Biochemist: The target is a lipocalin-like domain-containing protein from Bacteroidales: MKKIALSAIALLLLSACGQELNTPLEGKWQMQQVESDGQVTTVDTIYFNFQNTLFMYQIYSPKSDSFRSEYGFNNMPDNNSIVIELTDNPVPVASFLPFTDWTEATRHYSVEKVDRKQLILKADNKKYTFRKF

The starting binder is an antibody Fv, numbered sequentially along each chain: VH: EVQLQESGPSLVKPSQTLSLTCSVTGDSVIRKAWSWIRKFPGNKLEYMGYIAPFGDTGYHPSLKSRISITRDTSKNQYYLQLNSVTTEDTATYYCARNALEYWGQGTSVTVSS VL: DIVLTQSPATLSVTPGDSVSLSCRASQSVSNYLHWYQQKSHESPRLLIKYATTLESGIPSRFSGSGSGTDFTLSINSVETEDFGMYFCQQLYTALYTFGGGTKLEIK

Predicted structure:
Amino acid sequence: MKKIALSAIALLLLSACGQELNTPLEGKWQMQQVESDGQVTTVDTIYFNFQNTLFMYQIYSPKSDSFRSEYGFNNMPDNNSIVIELTDNPVPVASFLPFTDWTEATRHYSVEKVDRKQLILKADNKKYTFRKF
Amino acid sequence: EVQLQESGPSLVKPSQTLSLTCSVTGDSVIRKAWSWIRKFPGNKLEYMGYIAPFGDTGYHPSLKSRISITRDTSKNQYYLQLNSVTTEDTATYYCARNALEYWGQGTSVTVSS
Amino acid sequence: DIVLTQSPATLSVTPGDSVSLSCRASQSVSNYLHWYQQKSHESPRLLIKYATTLESGIPSRFSGSGSGTDFTLSINSVETEDFGMYFCQQLYTALYTFGGGTKLEIK
């Protein structure tokens, strides 16, 4: 019983670890900084949330103590890339984009780092550093 | 084709909880935001709130203490609960898909003793 | 909260007249405004999306104009089936709001 249970747990953990090469992304991430052309800007009001194939872009406004959110889907074509598409939820994407640095509803990121504490994404010569929230 | 259908009681007593169901076909409840709207006697519309893909909700400020919107993704349904109803909650209730291009037929709810 | 003010509250016309219905927002909503028609005992029907885009299947006598805070729904040569309630709705924020409505009735 104990030996069989330990082997099953170890197999499940190995399966989870294998998926973890593709799944550390899961959860809520707070942006910390954006680096562009050698300039580093502190940004702590932006949150990316990943839940399986679902995605949420969330922006906190300190003045009004409120959030602006837009939903979409995320996809990883390979272990080093994320494609995120916003889908007119709950508002039209075009009304949301002016609050972001996105130029269209779809953004392509390369993954420089992802572990349980830190996520580093790159796009358009910018580097985005997030902490697990 | 996306279709929405409201169901629930047509008569509720004051102080009770109004519970309504929206059944959705032709689309997946988890993939969009879904809304509840009501029309009062006198033809005034009120947007009550929504449930979004992560299961999070947004509610009209005047209803925030009494309203709950939930879902069951396995049944492809979402729900309205409105607690402590009064006669002022008498209305036709609609479910709708965000951004309100698809509406249910509406269900008339009367709150009276 | 974004308040939408519709005017007039009631508009009495004869079939064949051309009319304009006003919707004014308390702050800019850009072009994120929809127009709906609601007849007695029916669900709202989307007529115009994003201020100016005619919804598929809606007669071309309906048109929308405006942006920012001032919006107009126009009906060129009103038909008898056009009588009923007309609502504007903003979708600039996640908690949508509706205007108070304009009743279009036969004179």

Where do they meet?

Structural biologist: Heavy F54 and its neighbours cover the target's strands around L54 and Y71. Both chains meet the target loop around P90, and the light chain reaches the helix at target A94 and S95. These structures and all binding outcomes are computed, not measured.

Biochemist: Is the variant with heavy F54Q and light Y32W a stronger binder than our starting reference?

Structural biologist: No, it is predicted to be far weaker. Heavy F54 lies against target N49, F50, Q51, L54, F55, M56 and Y71, and light Y32 against target P92, A94 and S95. The variant has no reliable pose. Losing the heavy-chain ring is a plausible cause, but either substitution could be responsible.

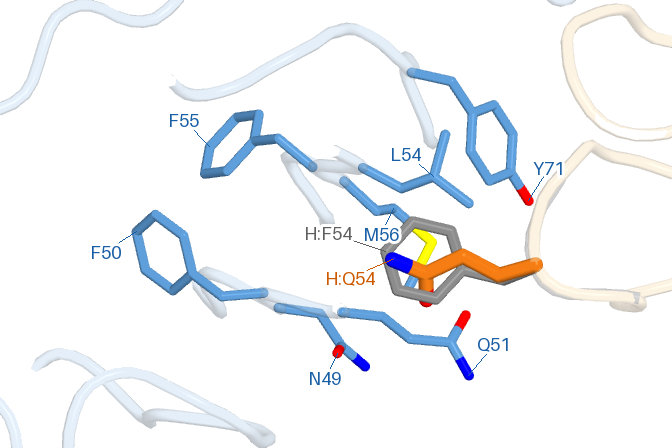
Heavy F54Q overlaid on the reference pose, with the old side chain gray, the new one orange and target residues, including L54, F55 and Y71, blue. Here and below, any dashes link polar atoms that lie close in one sampled model; some don't hold up in repeat predictions, and the text doesn't count them.

Biochemist: Were the binder to carry heavy E101A and light Y32F, how would it fare?

Structural biologist: Likely better, and this becomes the reference. Light F32 still rests on target A94 and S95, without tyrosine's hydrogen bonds to their backbone, so those bonds seem dispensable. Heavy A33 gains contact with target P90. Heavy 101 makes no steady contact either way, and the credit cannot be divided.

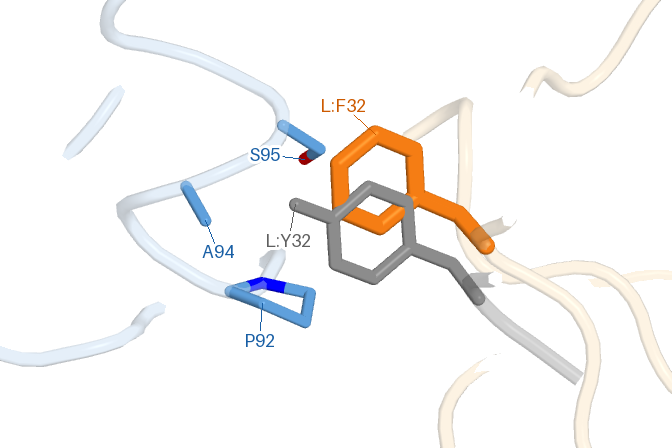
Light Y32F beside target P92, A94 and S95.

Biochemist: Are heavy P53F and N98F bad news for binding?

Structural biologist: Yes, predicted binding suffers badly. Heavy P53 sits against target L54 and Y71, while heavy N98 grazes target N89 and P90. The rings may crowd these spots, but there is no dependable pose to check.

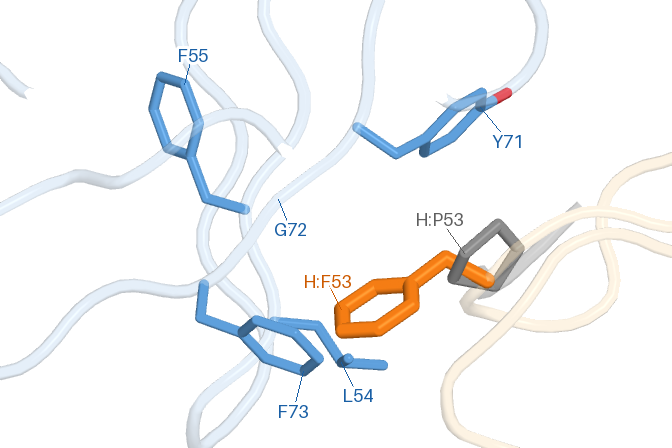
Heavy P53F overlaid on the reference pose, near target L54, Y71 and F73.

Biochemist: Does heavy P53R alone strengthen binding?

Structural biologist: No, modelled binding gets much weaker, again with an uncertain pose. Compact, rigid proline probably suits target L54 and Y71, and shapes its own loop, in a way a long, charged side chain cannot.

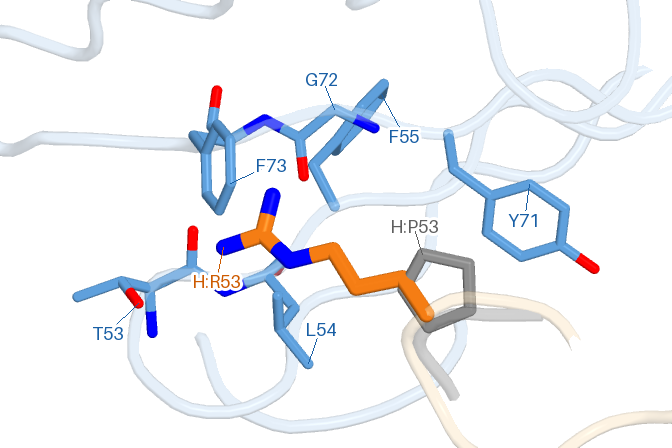
Heavy P53R overlaid on the reference pose, near target L54, Y71 and F73.

Biochemist: Do heavy N98D and light Y92V make a stronger binder?

Structural biologist: No, the prediction is equivalent, so the reference stays. Heavy D98 only brushes target N89. Light 92 trades glancing contacts for a backbone hydrogen bond to target R68, with no evident net gain.

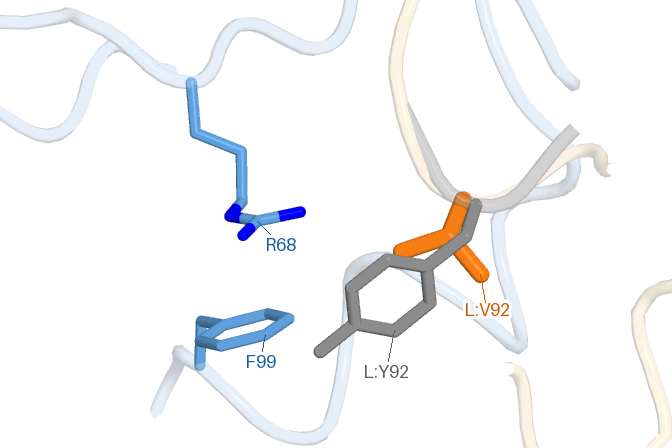
Light Y92V beside target R68 and F99.

Biochemist: How would the binder fare with heavy A99L?

Structural biologist: Likely far better, and it becomes the reference. Alanine makes no steady contact, whereas leucine reaches from CDR-H3 to target D88, V91 and P92. Its branched hydrocarbon probably buries nonpolar loop surface that alanine leaves uncovered.

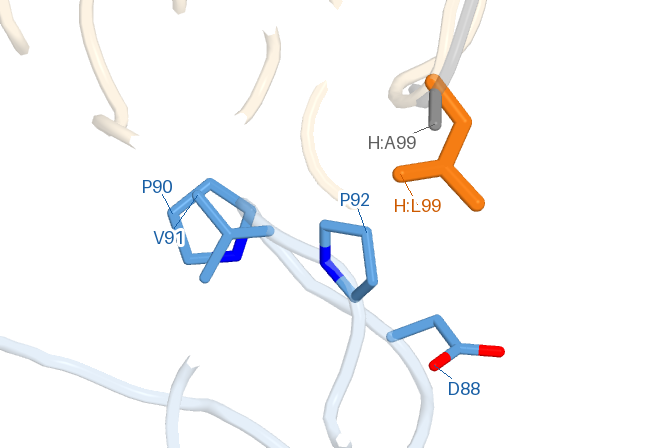
Heavy A99L beside target D88, V91 and P92.

Biochemist: Is heavy N98H bad news?

Structural biologist: Yes, computed binding suffers greatly. In this reference, heavy N98 hydrogen-bonds to target N89 and the backbone of target D88. Histidine loses both bonds and merely skims the loop. Heavy P53 also slips off target L54, and heavy L99 off target D88.

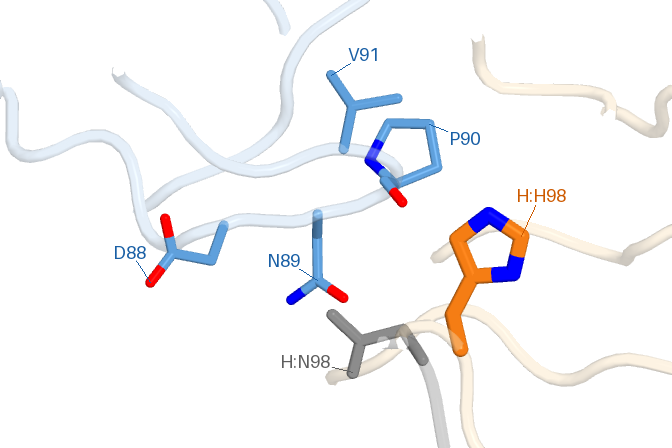
Heavy N98H beside target D88, N89 and P90.

Biochemist: Do heavy I30Y and A52M strengthen binding?

Structural biologist: No, predicted binding gets far weaker. Heavy 30 keeps target L54, and heavy 52 keeps target Y71 while adding P90, but heavy D56 loses its packing against target Y71. Methionine may crowd that corner, though this step doesn't isolate it.

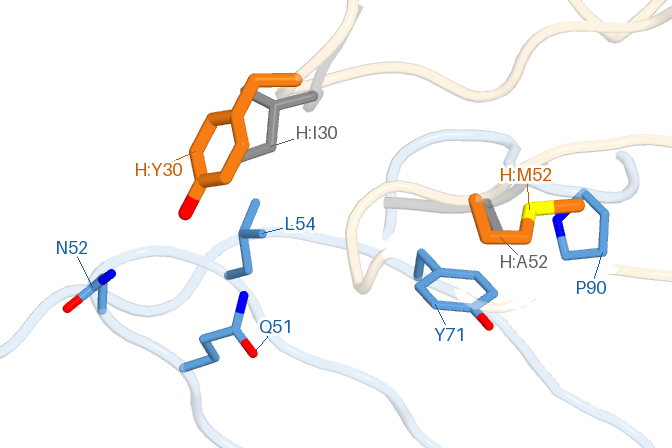
Heavy A52M and I30Y with target L54, Y71 and P90.

Biochemist: Is the variant with heavy R31S and light Y92M a stronger binder?

Structural biologist: Yes, it is predicted to be stronger, and both substitutions carry forward. Heavy S31 still meets target F73, so arginine's length seems unnecessary. Light 92 goes from faint contacts to a backbone hydrogen bond with target S95. Either change could supply the gain.

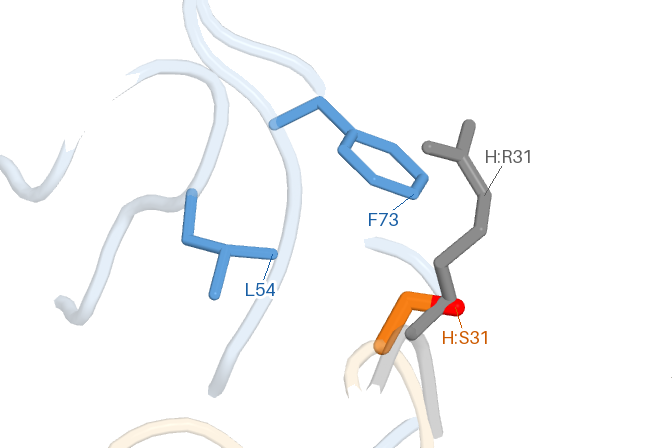
Heavy R31S beside target L54 and F73.

Biochemist: Were it to carry heavy N98W and light L91F, how would it fare?

Structural biologist: Likely far worse than the reference. Tryptophan keeps the bond to target D88's backbone but loses the one to N89, while light 91 stays on target P92. Heavy K32, A33 and Y50 lose packing against the target loop, suggesting that added bulk disturbs the fit.

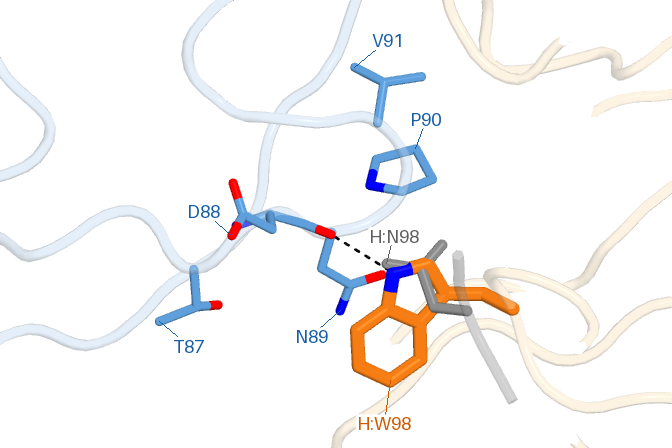
Heavy N98W beside target D88, N89 and P90.

Biochemist: Are heavy V29I and N98H bad news?

Structural biologist: No, the prediction is neutral, and the reference stays. Heavy 29 has no steady contact either way. Histidine keeps the bond to target D88's backbone but only packs against N89, which gains a backbone hydrogen bond from heavy S31.

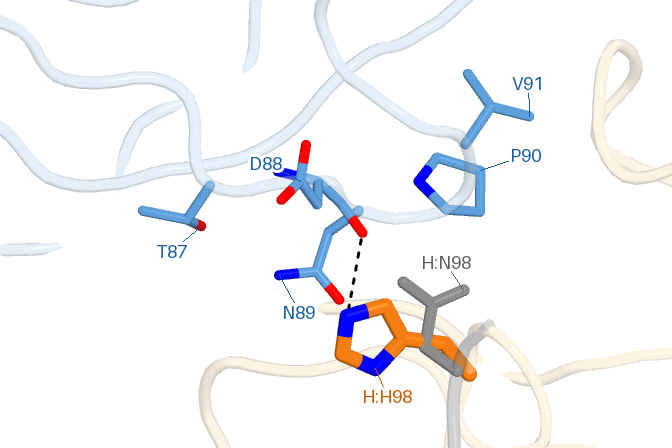
Heavy N98H with target T87 through V91.

Biochemist: Does heavy L99S strengthen binding?

Structural biologist: No, modelled binding gets weaker. Serine hardly reaches the loop that leucine covers, and heavy N98 loses its bonds to target D88 and N89. Leucine therefore seems to help position its neighbour as well.

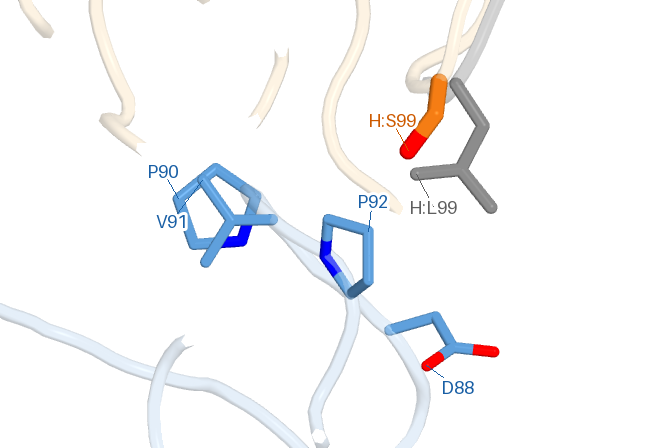
Heavy L99S beside target D88, V91 and P92.

Biochemist: Do heavy T57K and N98H make a stronger binder?

Structural biologist: No, a weaker one is predicted. Heavy 57 has no steady contact before or after. Histidine again gives up the bond to target N89, while heavy Y50 loses target P90 and heavy F54 loses target F50.

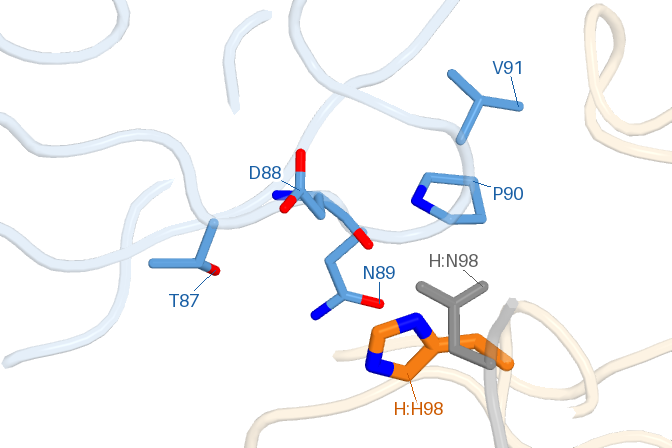
Heavy N98H near target D88, N89 and P90.

Biochemist: How would heavy A52W with L99Y fare?

Structural biologist: Likely far worse. Large rings replace the alanine against target Y71 and the leucine against target D88, V91 and P92. Overfilling either spot is plausible, but no trustworthy pose emerges to show it.

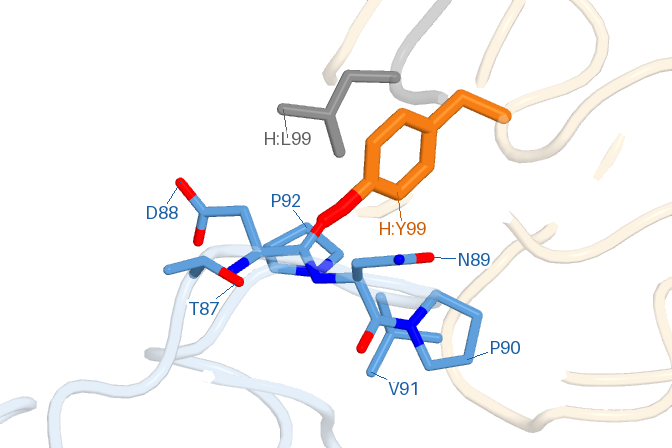
Heavy L99Y with target D88, V91 and P92.

Biochemist: Are light F32S and T93N bad news?

Structural biologist: Yes, expected binding suffers. Light S32 hydrogen-bonds to target S95, and light N93 to target R68, but the ring covering target P92, A94 and S95 is gone. The new polar contacts apparently fail to repay the packing lost here and along the target loop.

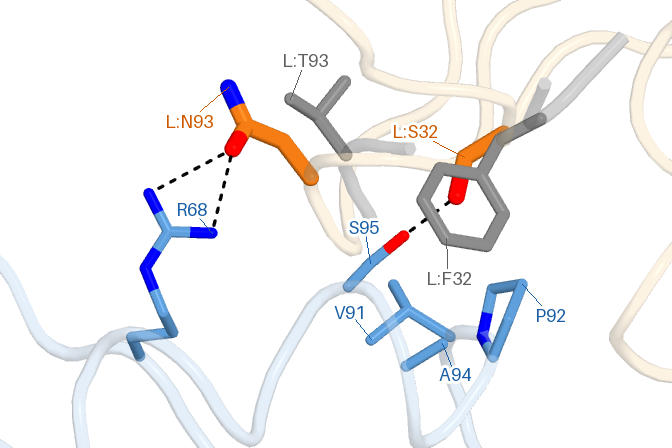
Light F32S and T93N with target R68, P92, A94 and S95.

Biochemist: Do heavy Y50F and light A94D strengthen binding?

Structural biologist: No, predicted binding stays about the same, so neither is kept. Both positions still rest on target P90, suggesting that the lost hydroxyl and added charge are tolerated, at least together.

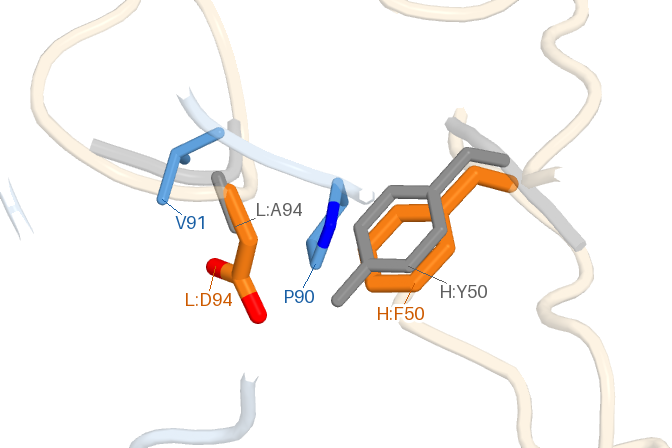
Light A94D and heavy Y50F beside target P90 and V91.

Biochemist: Is heavy N98H alone a stronger binder than the current reference?

Structural biologist: No, it is predicted to be weaker. Histidine keeps the bonds to target D88 and N89 here, yet heavy Y50 loses target P90 and heavy L99 loses target D88. The ring probably unsettles nearby packing even when it can hydrogen-bond. The contacts don't clearly explain why it is neutral alongside heavy V29I.

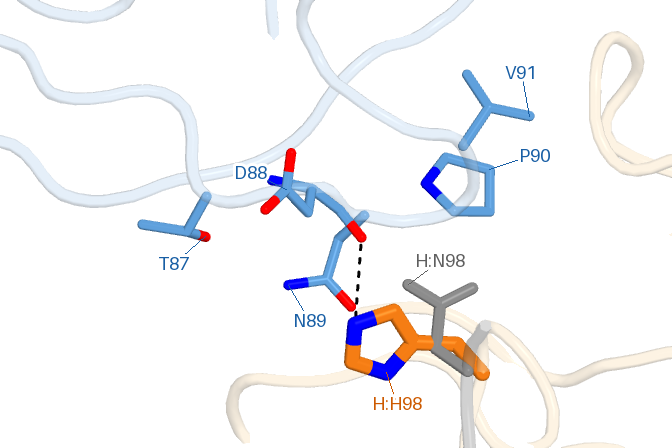
Heavy N98H alongside target D88, N89 and P90.

Biochemist: Which design is best overall?

Structural biologist: The one with heavy R31S, A99L and E101A plus light Y32F and Y92M. It has a confidently modelled interface and is predicted to bind far better than the start: VH: EVQLQESGPSLVKPSQTLSLTCSVTGDSVISKAWSWIRKFPGNKLEYMGYIAPFGDTGYHPSLKSRISITRDTSKNQYYLQLNSVTTEDTATYYCARNLLAYWGQGTSVTVSS VL: DIVLTQSPATLSVTPGDSVSLSCRASQSVSNFLHWYQQKSHESPRLLIKYATTLESGIPSRFSGSGSGTDFTLSINSVETEDFGMYFCQQLMTALYTFGGGTKLEIK

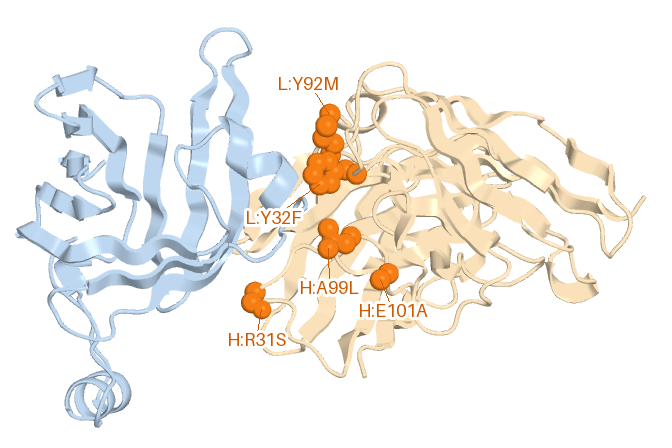
The final complex, with the target pale blue, the binder pale orange and the substituted side chains as orange spheres.

Biochemist: So what does this target want from a binder?

Structural biologist: On the target loop from D88 to P92, the predictions favor a medium-sized hydrophobe, leucine, at heavy 99, the clearest single gain. Beside it they favor a compact, hydrogen-bonding asparagine at heavy 98. Over the strands around target L54 and Y71, they favor keeping aromatic heavy F54 with small A52 and P53, and at the helix an aromatic light 32, whose hydroxyl seems optional. The evidence for heavy 52, heavy 54 and light 32 comes only from paired substitutions.

They argue against bulk at heavy 52 and 53, rings at heavy 98, and trading nonpolar packing for small polar side chains, even where new hydrogen bonds form.